Nanobody design against a GIY-YIG nuclease family protein

The target was a GIY-YIG nuclease family protein from a Deltaproteobacteria bacterium.

Target sequence: MAEGRKRGIYLLLLHLRGPRSIEVGRLGRREFRAGWYLYVGSGMGGVLGRIRRHLRKGKRLRWHIDYLTEVAEVKEVFVKEAEKGEECAVARSLEGELQVIEGFGSSDCRCRGHLFYHPYGEHLRQVSIRALGGGESLKPEEVV

Starting nanobody, numbered sequentially along the chain: EVQLVESGGGLVQAGGSLRLSCVASGITFGDDLTAWYRQPPGNERDWVATIPKTTIEYADSVKGRFTVSRDNAKNTLYLQMNSLEPEDTATYYCWDLDYRIWGQGTLVTVSS

Here is the predicted structure of the unmutated complex.
Amino acid sequence: MAEGRKRGIYLLLLHLRGPRSIEVGRLGRREFRAGWYLYVGSGMGGVLGRIRRHLRKGKRLRWHIDYLTEVAEVKEVFVKEAEKGEECAVARSLEGELQVIEGFGSSDCRCRGHLFYHPYGEHLRQVSIRALGGGESLKPEEVV
Amino acid sequence: EVQLVESGGGLVQAGGSLRLSCVASGITFGDDLTAWYRQPPGNERDWVATIPKTTIEYADSVKGRFTVSRDNAKNTLYLQMNSLEPEDTATYYCWDLDYRIWGQGTLVTVSS
């Protein structure tokens, strides 16, 4: 039971079918192009439980990512057991390789952002796998 | 030492063609995911094309005009650019995912 609350980091691969203008909480209004997004997050109180929350529909909007998951479809989840701080390390490693959505999901750290964009999904998927350096690849239905 | 070296850039008139090369040393491209990017003057680096194992994908702005290919015998990635427009002016970079490295770039200038 206690081991079921494993600490970790995760990457959400999301697809947005059409462009959207979204008021993202205190971040303000942001324009999102159609295409693919990669979100880097962590669940230090239980990574699988955090991922399950992201997959639920109709939830209260509390985090930046919640605004995006209301309109974009999570296509794949990459998850790895990890310690605190590895979320930011992964996000920083991506800053040179992917377009960053500035300030998204990074209010508590010095990263440029924890949301990234690419128009081609397979490119972003492969980058996700490499950036995590291990762990599991799960379809949303497999996380249940 | 792992390196990617681009070549083939230069000055070309609108409507013209250029072929860029990216030669890898210290590694073998094989079936690595590789890509071309470009950086127009004063702008951020933009994605141009990606070569995975199966389907090559292109940015909308270059579809039908640009073609990528890989020659594993020469350990070289190519970008064939046809019907060039002034908006294609940029420094062109190749990139390899598995080694997470960039080339130094080759400048393409398209005059009107």

All structures and outcomes here were computed predictions, and none was confirmed by experiment.

Round 1 made P52H/W95I, under which predicted binding was much worse. In the starting design, Pro52 in CDR2 only grazed target Tyr120, while Trp95 in CDR3 lay against target Glu97 and His123. The variant could not be placed reliably on the target and was dropped. Losing the broad tryptophan ring was a plausible cause, although neither substitution was tested alone.

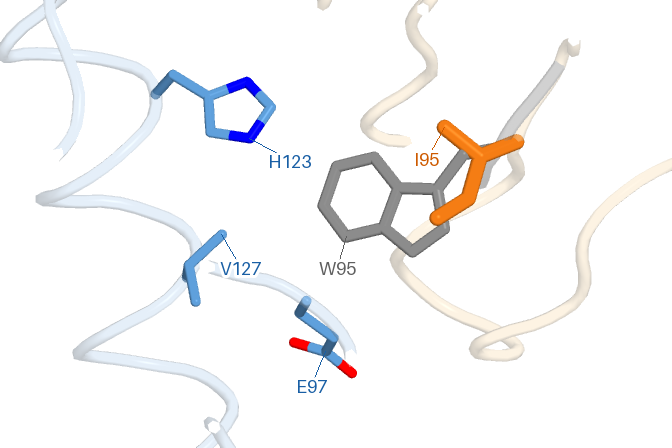
W95I near target Glu97, His123 and Val127, with the old side chain in gray, the new one in orange and target residues in blue. Throughout, dashed lines are the polar contacts of just the one model drawn; the text follows the consensus of the predictions, so the two can differ.

Round 2 tried P52L, which was predicted to be strongly favorable for binding. Leucine replaced the glancing contact with target Tyr120 by packing against target Glu122. Elsewhere, binder Arg100 gained contact with target Arg130, binder Thr55 lost a backbone hydrogen bond to Tyr120, and binder Glu44 came near the like-charged target Glu102. These scattered changes suggested that removing the rigid proline let the nanobody settle differently. This variant became the parent.

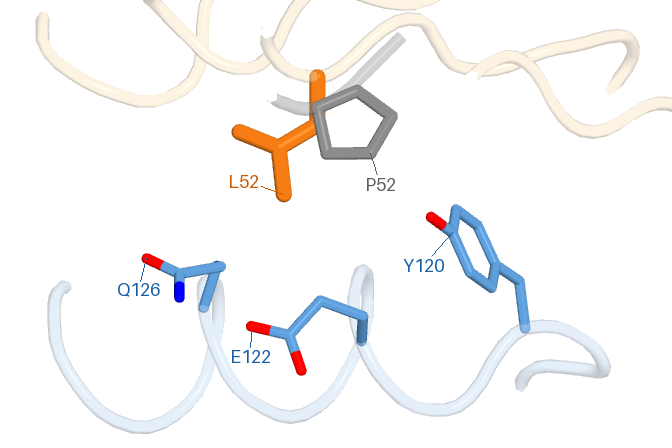
P52L with target Tyr120, Glu122 and Gln126.

In round 3, predicted affinity following W95H/L97R turned out far lower. The parent's two CDR3 residues covered a helical patch of the target, Trp95 meeting Glu97, His123 and Val127, and Leu97 meeting Gln126, Val127 and Arg130. No dependable pose emerged, and the parent was kept. A smaller ring and a positive charge beside Arg130 could each have suited this patch poorly.

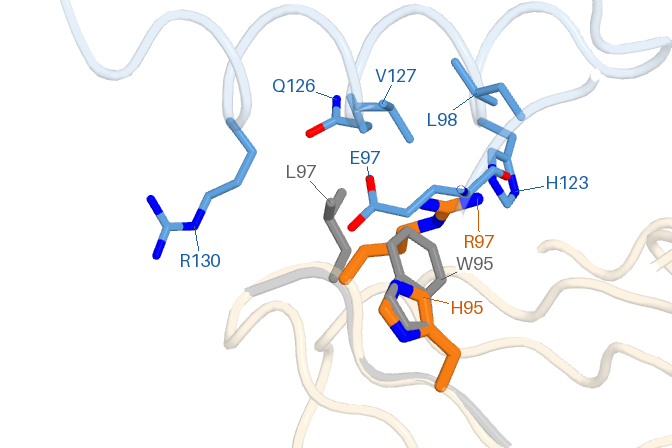
W95H/L97R overlaid on the parent's pose, with target Glu97, His123, Gln126, Val127 and Arg130.

Under T50S/T55L in round 4, both in CDR2, modelled binding was much worse. Serine kept Thr50's packing on target Tyr120 and its hydrogen bond to target His123, and position 55 still only brushed Tyr120. The one contact lost was between binder Leu33 and target Gln126, which hardly explained so large a drop. The pair was discarded.

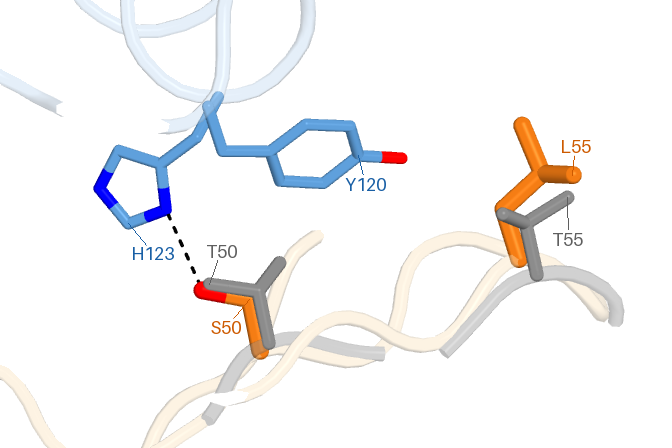
T50S/T55L with target Tyr120 and His123.

Round 5 tested L97Q alone, and it was computed to be strongly unfavorable for binding. Leucine had rested on target Gln126, Val127 and Arg130, whereas the glutamine variant had no reliable placement. The site probably needed a compact nonpolar group against the valine and the aliphatic stems of its neighbors. Leu97 stayed.

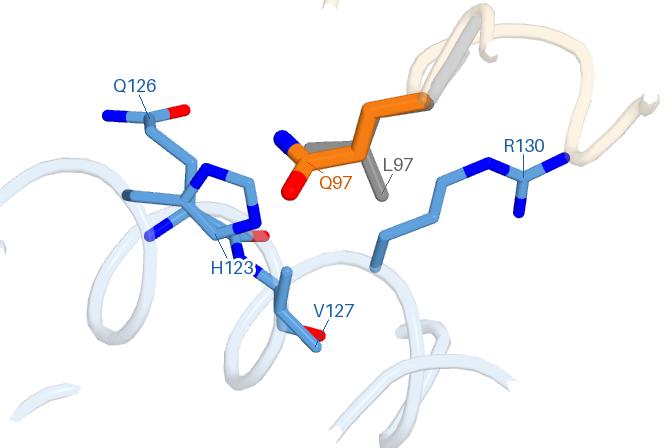
L97Q overlaid on the parent's pose, with target His123, Gln126, Val127 and Arg130.

In round 6, expected affinity following R100N came out lower. This CDR3 arginine had hydrogen-bonded to the backbone of target Ser93, formed a salt bridge with target Glu97 and packed on target Arg130. The short, neutral asparagine made only marginal contact with the last two. A new backbone hydrogen bond from binder Leu97 to Arg130 apparently did not compensate, and Arg100 was retained.

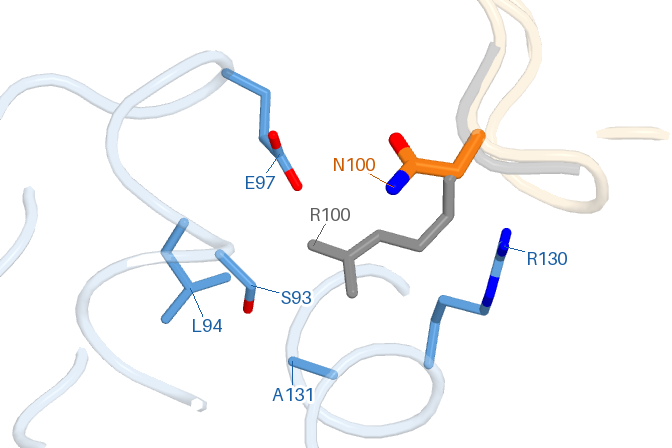
R100N with target Ser93, Glu97 and Arg130.

Under E57D in round 7, predicted binding was worse. Both acids packed against target Tyr120 from CDR2, so the contacts gave no clear explanation. The shorter aspartate may have covered less of the ring. The substitution was not kept.

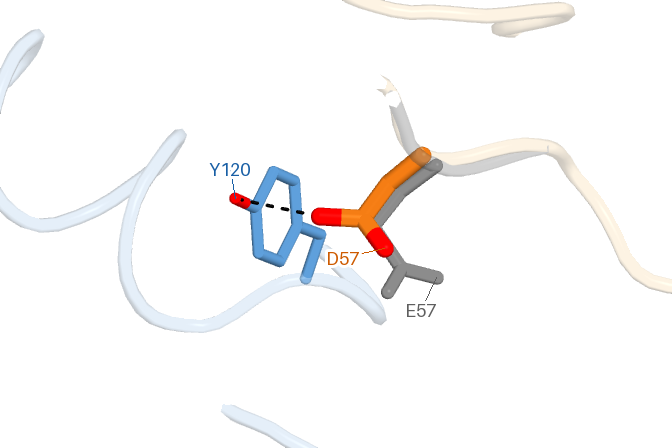
E57D beside target Tyr120.

Round 8 combined L52Y/R100Q, which was predicted to be highly unfavorable for binding. The parent's Leu52 had packed on target Glu122, and its Arg100 had engaged target Ser93, Glu97 and Arg130. The variant gave no trustworthy pose and was dropped. Losing the salt bridge probably contributed, as in round 6, but the bulky tyrosine could also have interfered.

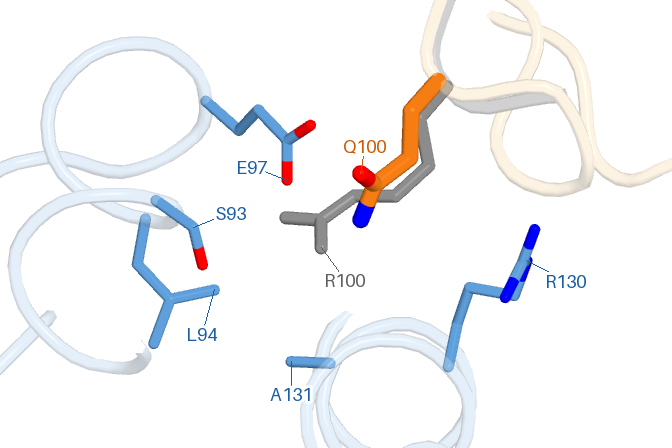
R100Q overlaid on the parent's pose, with target Ser93, Glu97 and Arg130.

In round 9, computed affinity following D98N turned out higher. This CDR3 position made a backbone hydrogen bond to target Arg130 both before and after, so the contacts did not account for the gain. Aspartate had formed no salt bridge with that arginine, and its charge may have been a burden without a partner. The variant became the new parent.

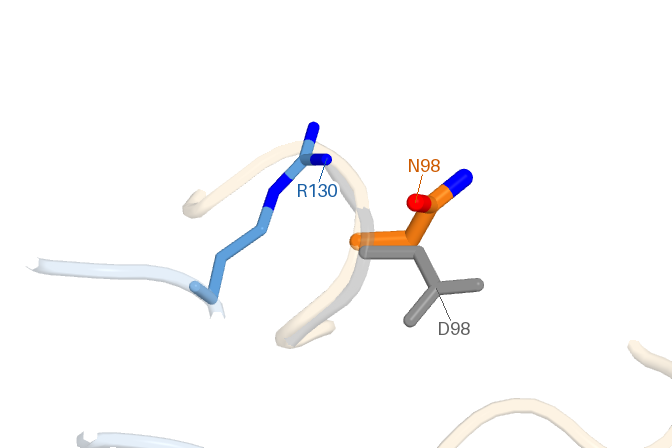
D98N beside target Arg130.

Under T34Q/E57Y in round 10, modelled binding was better. Position 34 in CDR1 had no stable target contact with either residue, while Tyr57 took over the glutamate's packing on target Tyr120. Binder Tyr58, through its backbone, and framework Lys63 gained hydrogen bonds to Tyr120, although binder Thr50 stopped packing on it. Binder Asn98 also came to rest against target Arg130. Pairing two aromatic rings was a plausible benefit, but the substitutions were not separated. Both were carried into the parent.

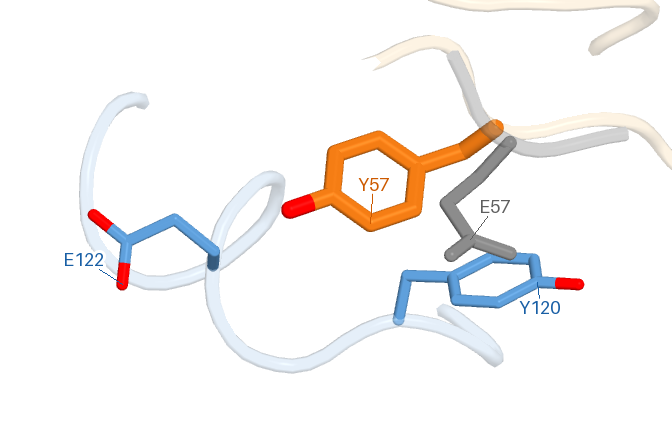
E57Y with target Tyr120 and Glu122.

Round 11 tried L52T, which was predicted to be neutral for binding. In this parent, Leu52 only skimmed target Glu122 and Gln126. Threonine kept a faint contact with Gln126, and binder Tyr57 gained packing on Glu122. Position 52 now appeared peripheral, and the parent was unchanged.

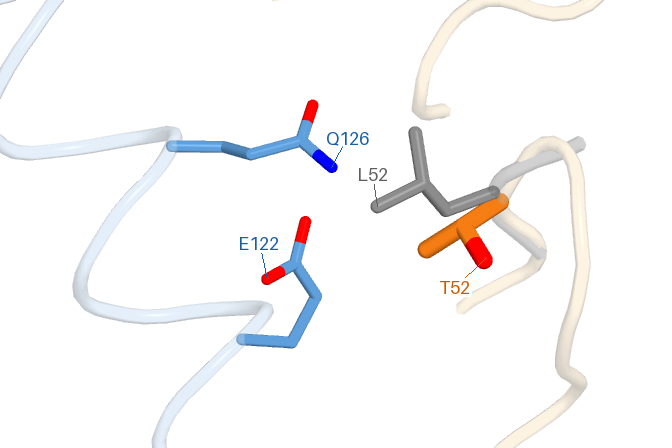
L52T with target Glu122 and Gln126.

In round 12, expected affinity following L52N was essentially unchanged. Asparagine brushed target Glu122 and Gln126 just as leucine had. This tolerance of polar residues suggested that the gain in round 2 owed more to removing proline than to hydrophobic packing, though the parent had changed since then. Leu52 remained.

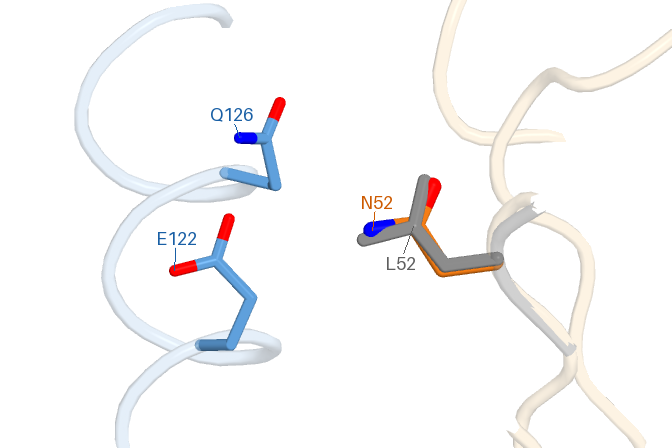
L52N with target Glu122 and Gln126.

Under R100K in round 13, predicted binding was much worse. Lysine kept the salt bridge with target Glu97 but lost arginine's hydrogen bonds to the backbone and side chain of target Ser93, along with its packing on target Arg130 and Ala131. Binder Asn98 also lost its hydrogen bond to Arg130. Charge alone seemed insufficient where the flat guanidinium group could serve several partners at once. Arg100 stayed.

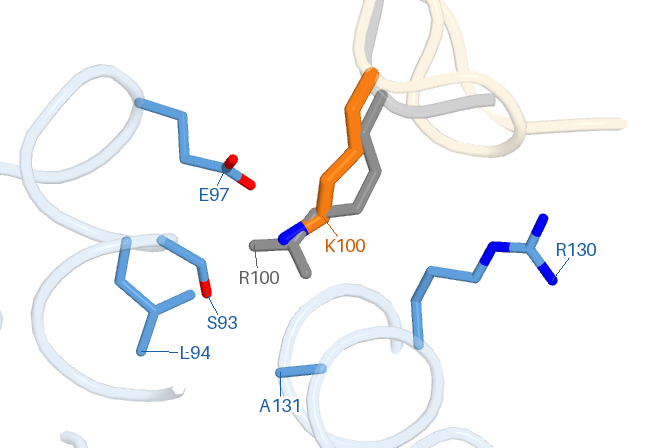
R100K with target Ser93, Glu97, Arg130 and Ala131.

Round 14 introduced L33R in CDR1, which was computed to be strongly unfavorable for binding. Leucine had fitted against target His123 and Gln126, and with arginine the complex could not be modelled with confidence. A long, charged side chain was probably hard to accommodate against this helix, so leucine was kept.

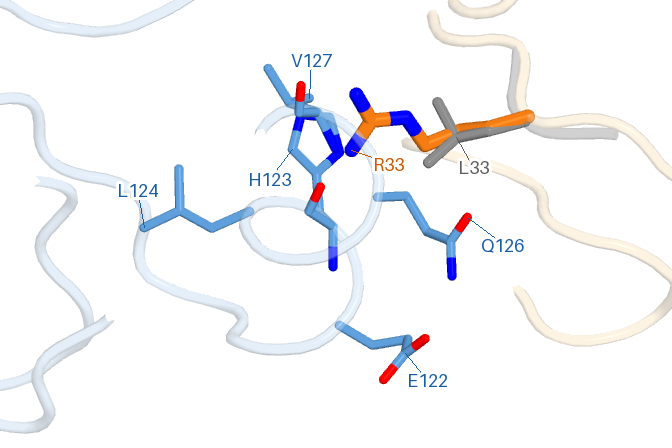
L33R overlaid on the parent's pose, with target Glu122, His123 and Gln126.

In round 15, predicted affinity following Y57L turned out lower. Leucine still packed on target Tyr120, so the difference presumably lay in the quality of that contact. Together with the aspartate result, this suggested a preference for a broad aromatic surface over a smaller side chain. Tyr57 was retained.

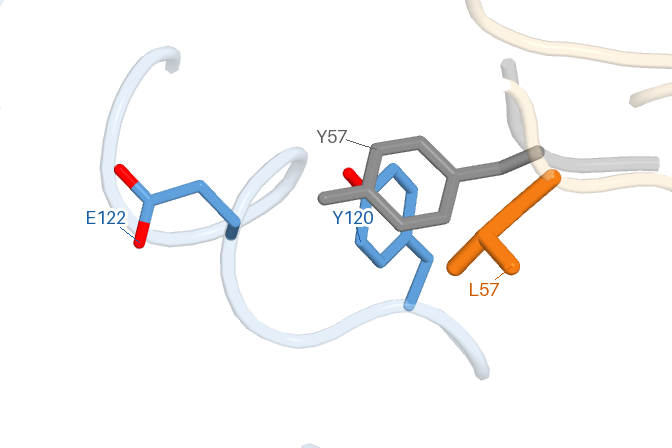
Y57L with target Tyr120 and Glu122.

Under L33I/L52I in round 16, modelled binding was worse. Ile33 kept leucine's contact with target Gln126 but lost target His123, while Ile52 packed more closely on target Glu122. Binder Arg100 also stopped packing on target Arg130. Since position 52 had tolerated the similarly branched threonine, the altered shape at 33 was the likelier cause, though it was not isolated. Neither substitution was kept.

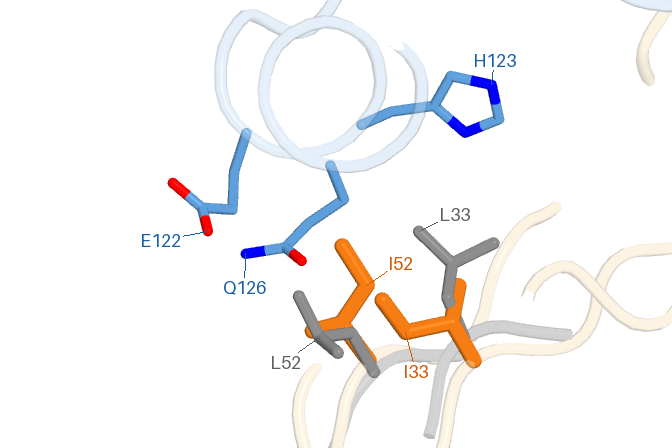
L33I/L52I with target Glu122, His123 and Gln126.

Round 17 paired L52M/N98R, which was predicted to be about neutral for binding. Methionine packed on target Glu122, which leucine had only skimmed. Arg98 made a backbone hydrogen bond to target Arg130 but lacked asparagine's packing there, and binder Arg100 now had its charge close to that same arginine. Small gains and losses may have cancelled, or both positions may simply have been tolerant. The parent stood.

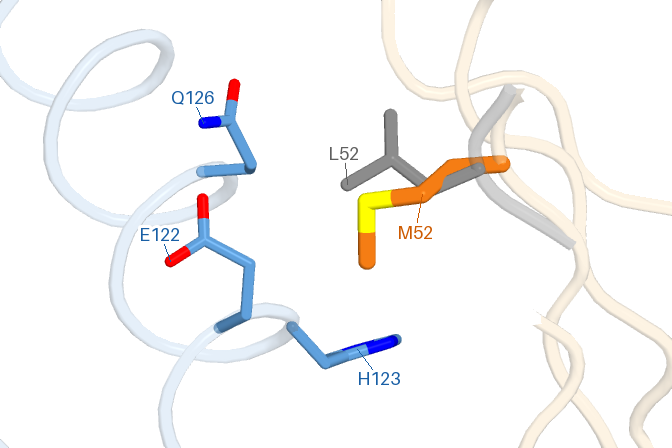
L52M with target Glu122, His123 and Gln126.

In round 18, computed affinity following L33F/L97F came out far lower. The parent's two leucines had together covered target His123, Gln126, Val127 and Arg130, and the variant had no convincing pose. Phenylalanine preserved their nonpolar character, so excess bulk at one or both sites was the likely problem. The pair was dropped.

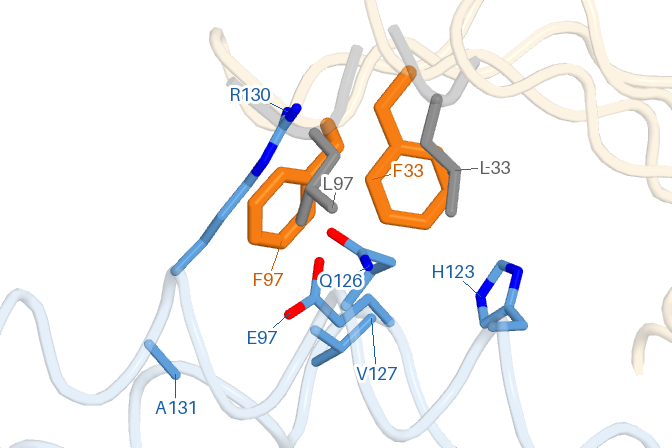
L33F/L97F with target His123, Gln126, Val127 and Arg130.

The best design overall was the round 10 variant, which carried T34Q/P52L/E57Y/D98N. It was predicted to bind far better than the starting nanobody, with a confidently modelled interface.

Final sequence: EVQLVESGGGLVQAGGSLRLSCVASGITFGDDLQAWYRQPPGNERDWVATILKTTIYYADSVKGRFTVSRDNAKNTLYLQMNSLEPEDTATYYCWDLNYRIWGQGTLVTVSS

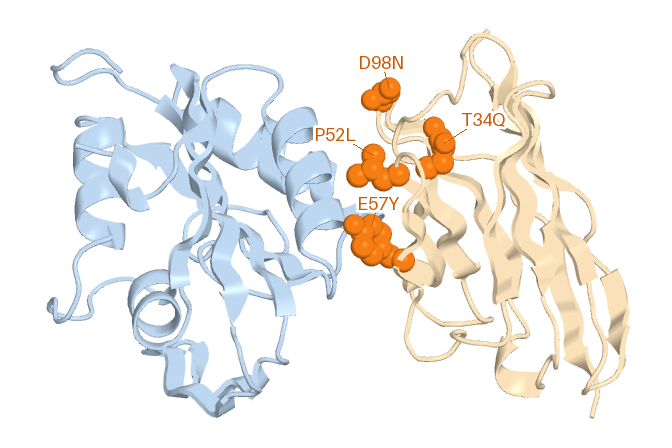
The whole final complex, with the target in pale blue, the binder in pale orange and side chains that differ from the start as orange spheres.

For this target, the predictions favored leucines at binder positions 33 and 97, packed against the helical stretch from target His123 to Arg130. Arginine at 33 and glutamine at 97 were each highly damaging, and variants with other nonpolar shapes also fell behind. Binder Trp95, against target Glu97 and Val127, appeared worth keeping, though it was only ever replaced in pairs. Position 100 called for arginine, which linked target Ser93, Glu97, Arg130 and Ala131 in a way that neither lysine nor asparagine matched.

Around target Tyr120, the predictions favored tyrosine at binder position 57 over leucine, supported by packing from framework Trp47 and hydrogen bonds from Tyr58 and Lys63. Binder Thr50 hydrogen-bonded to target His123, and changing it together with Thr55 was costly. Neutral asparagine was preferred to aspartate at 98, and position 52 accepted leucine, threonine or asparagine but did poorly with proline. The main things to avoid were polar or oversized residues at the two packing leucines and any loss of the guanidinium group at 100.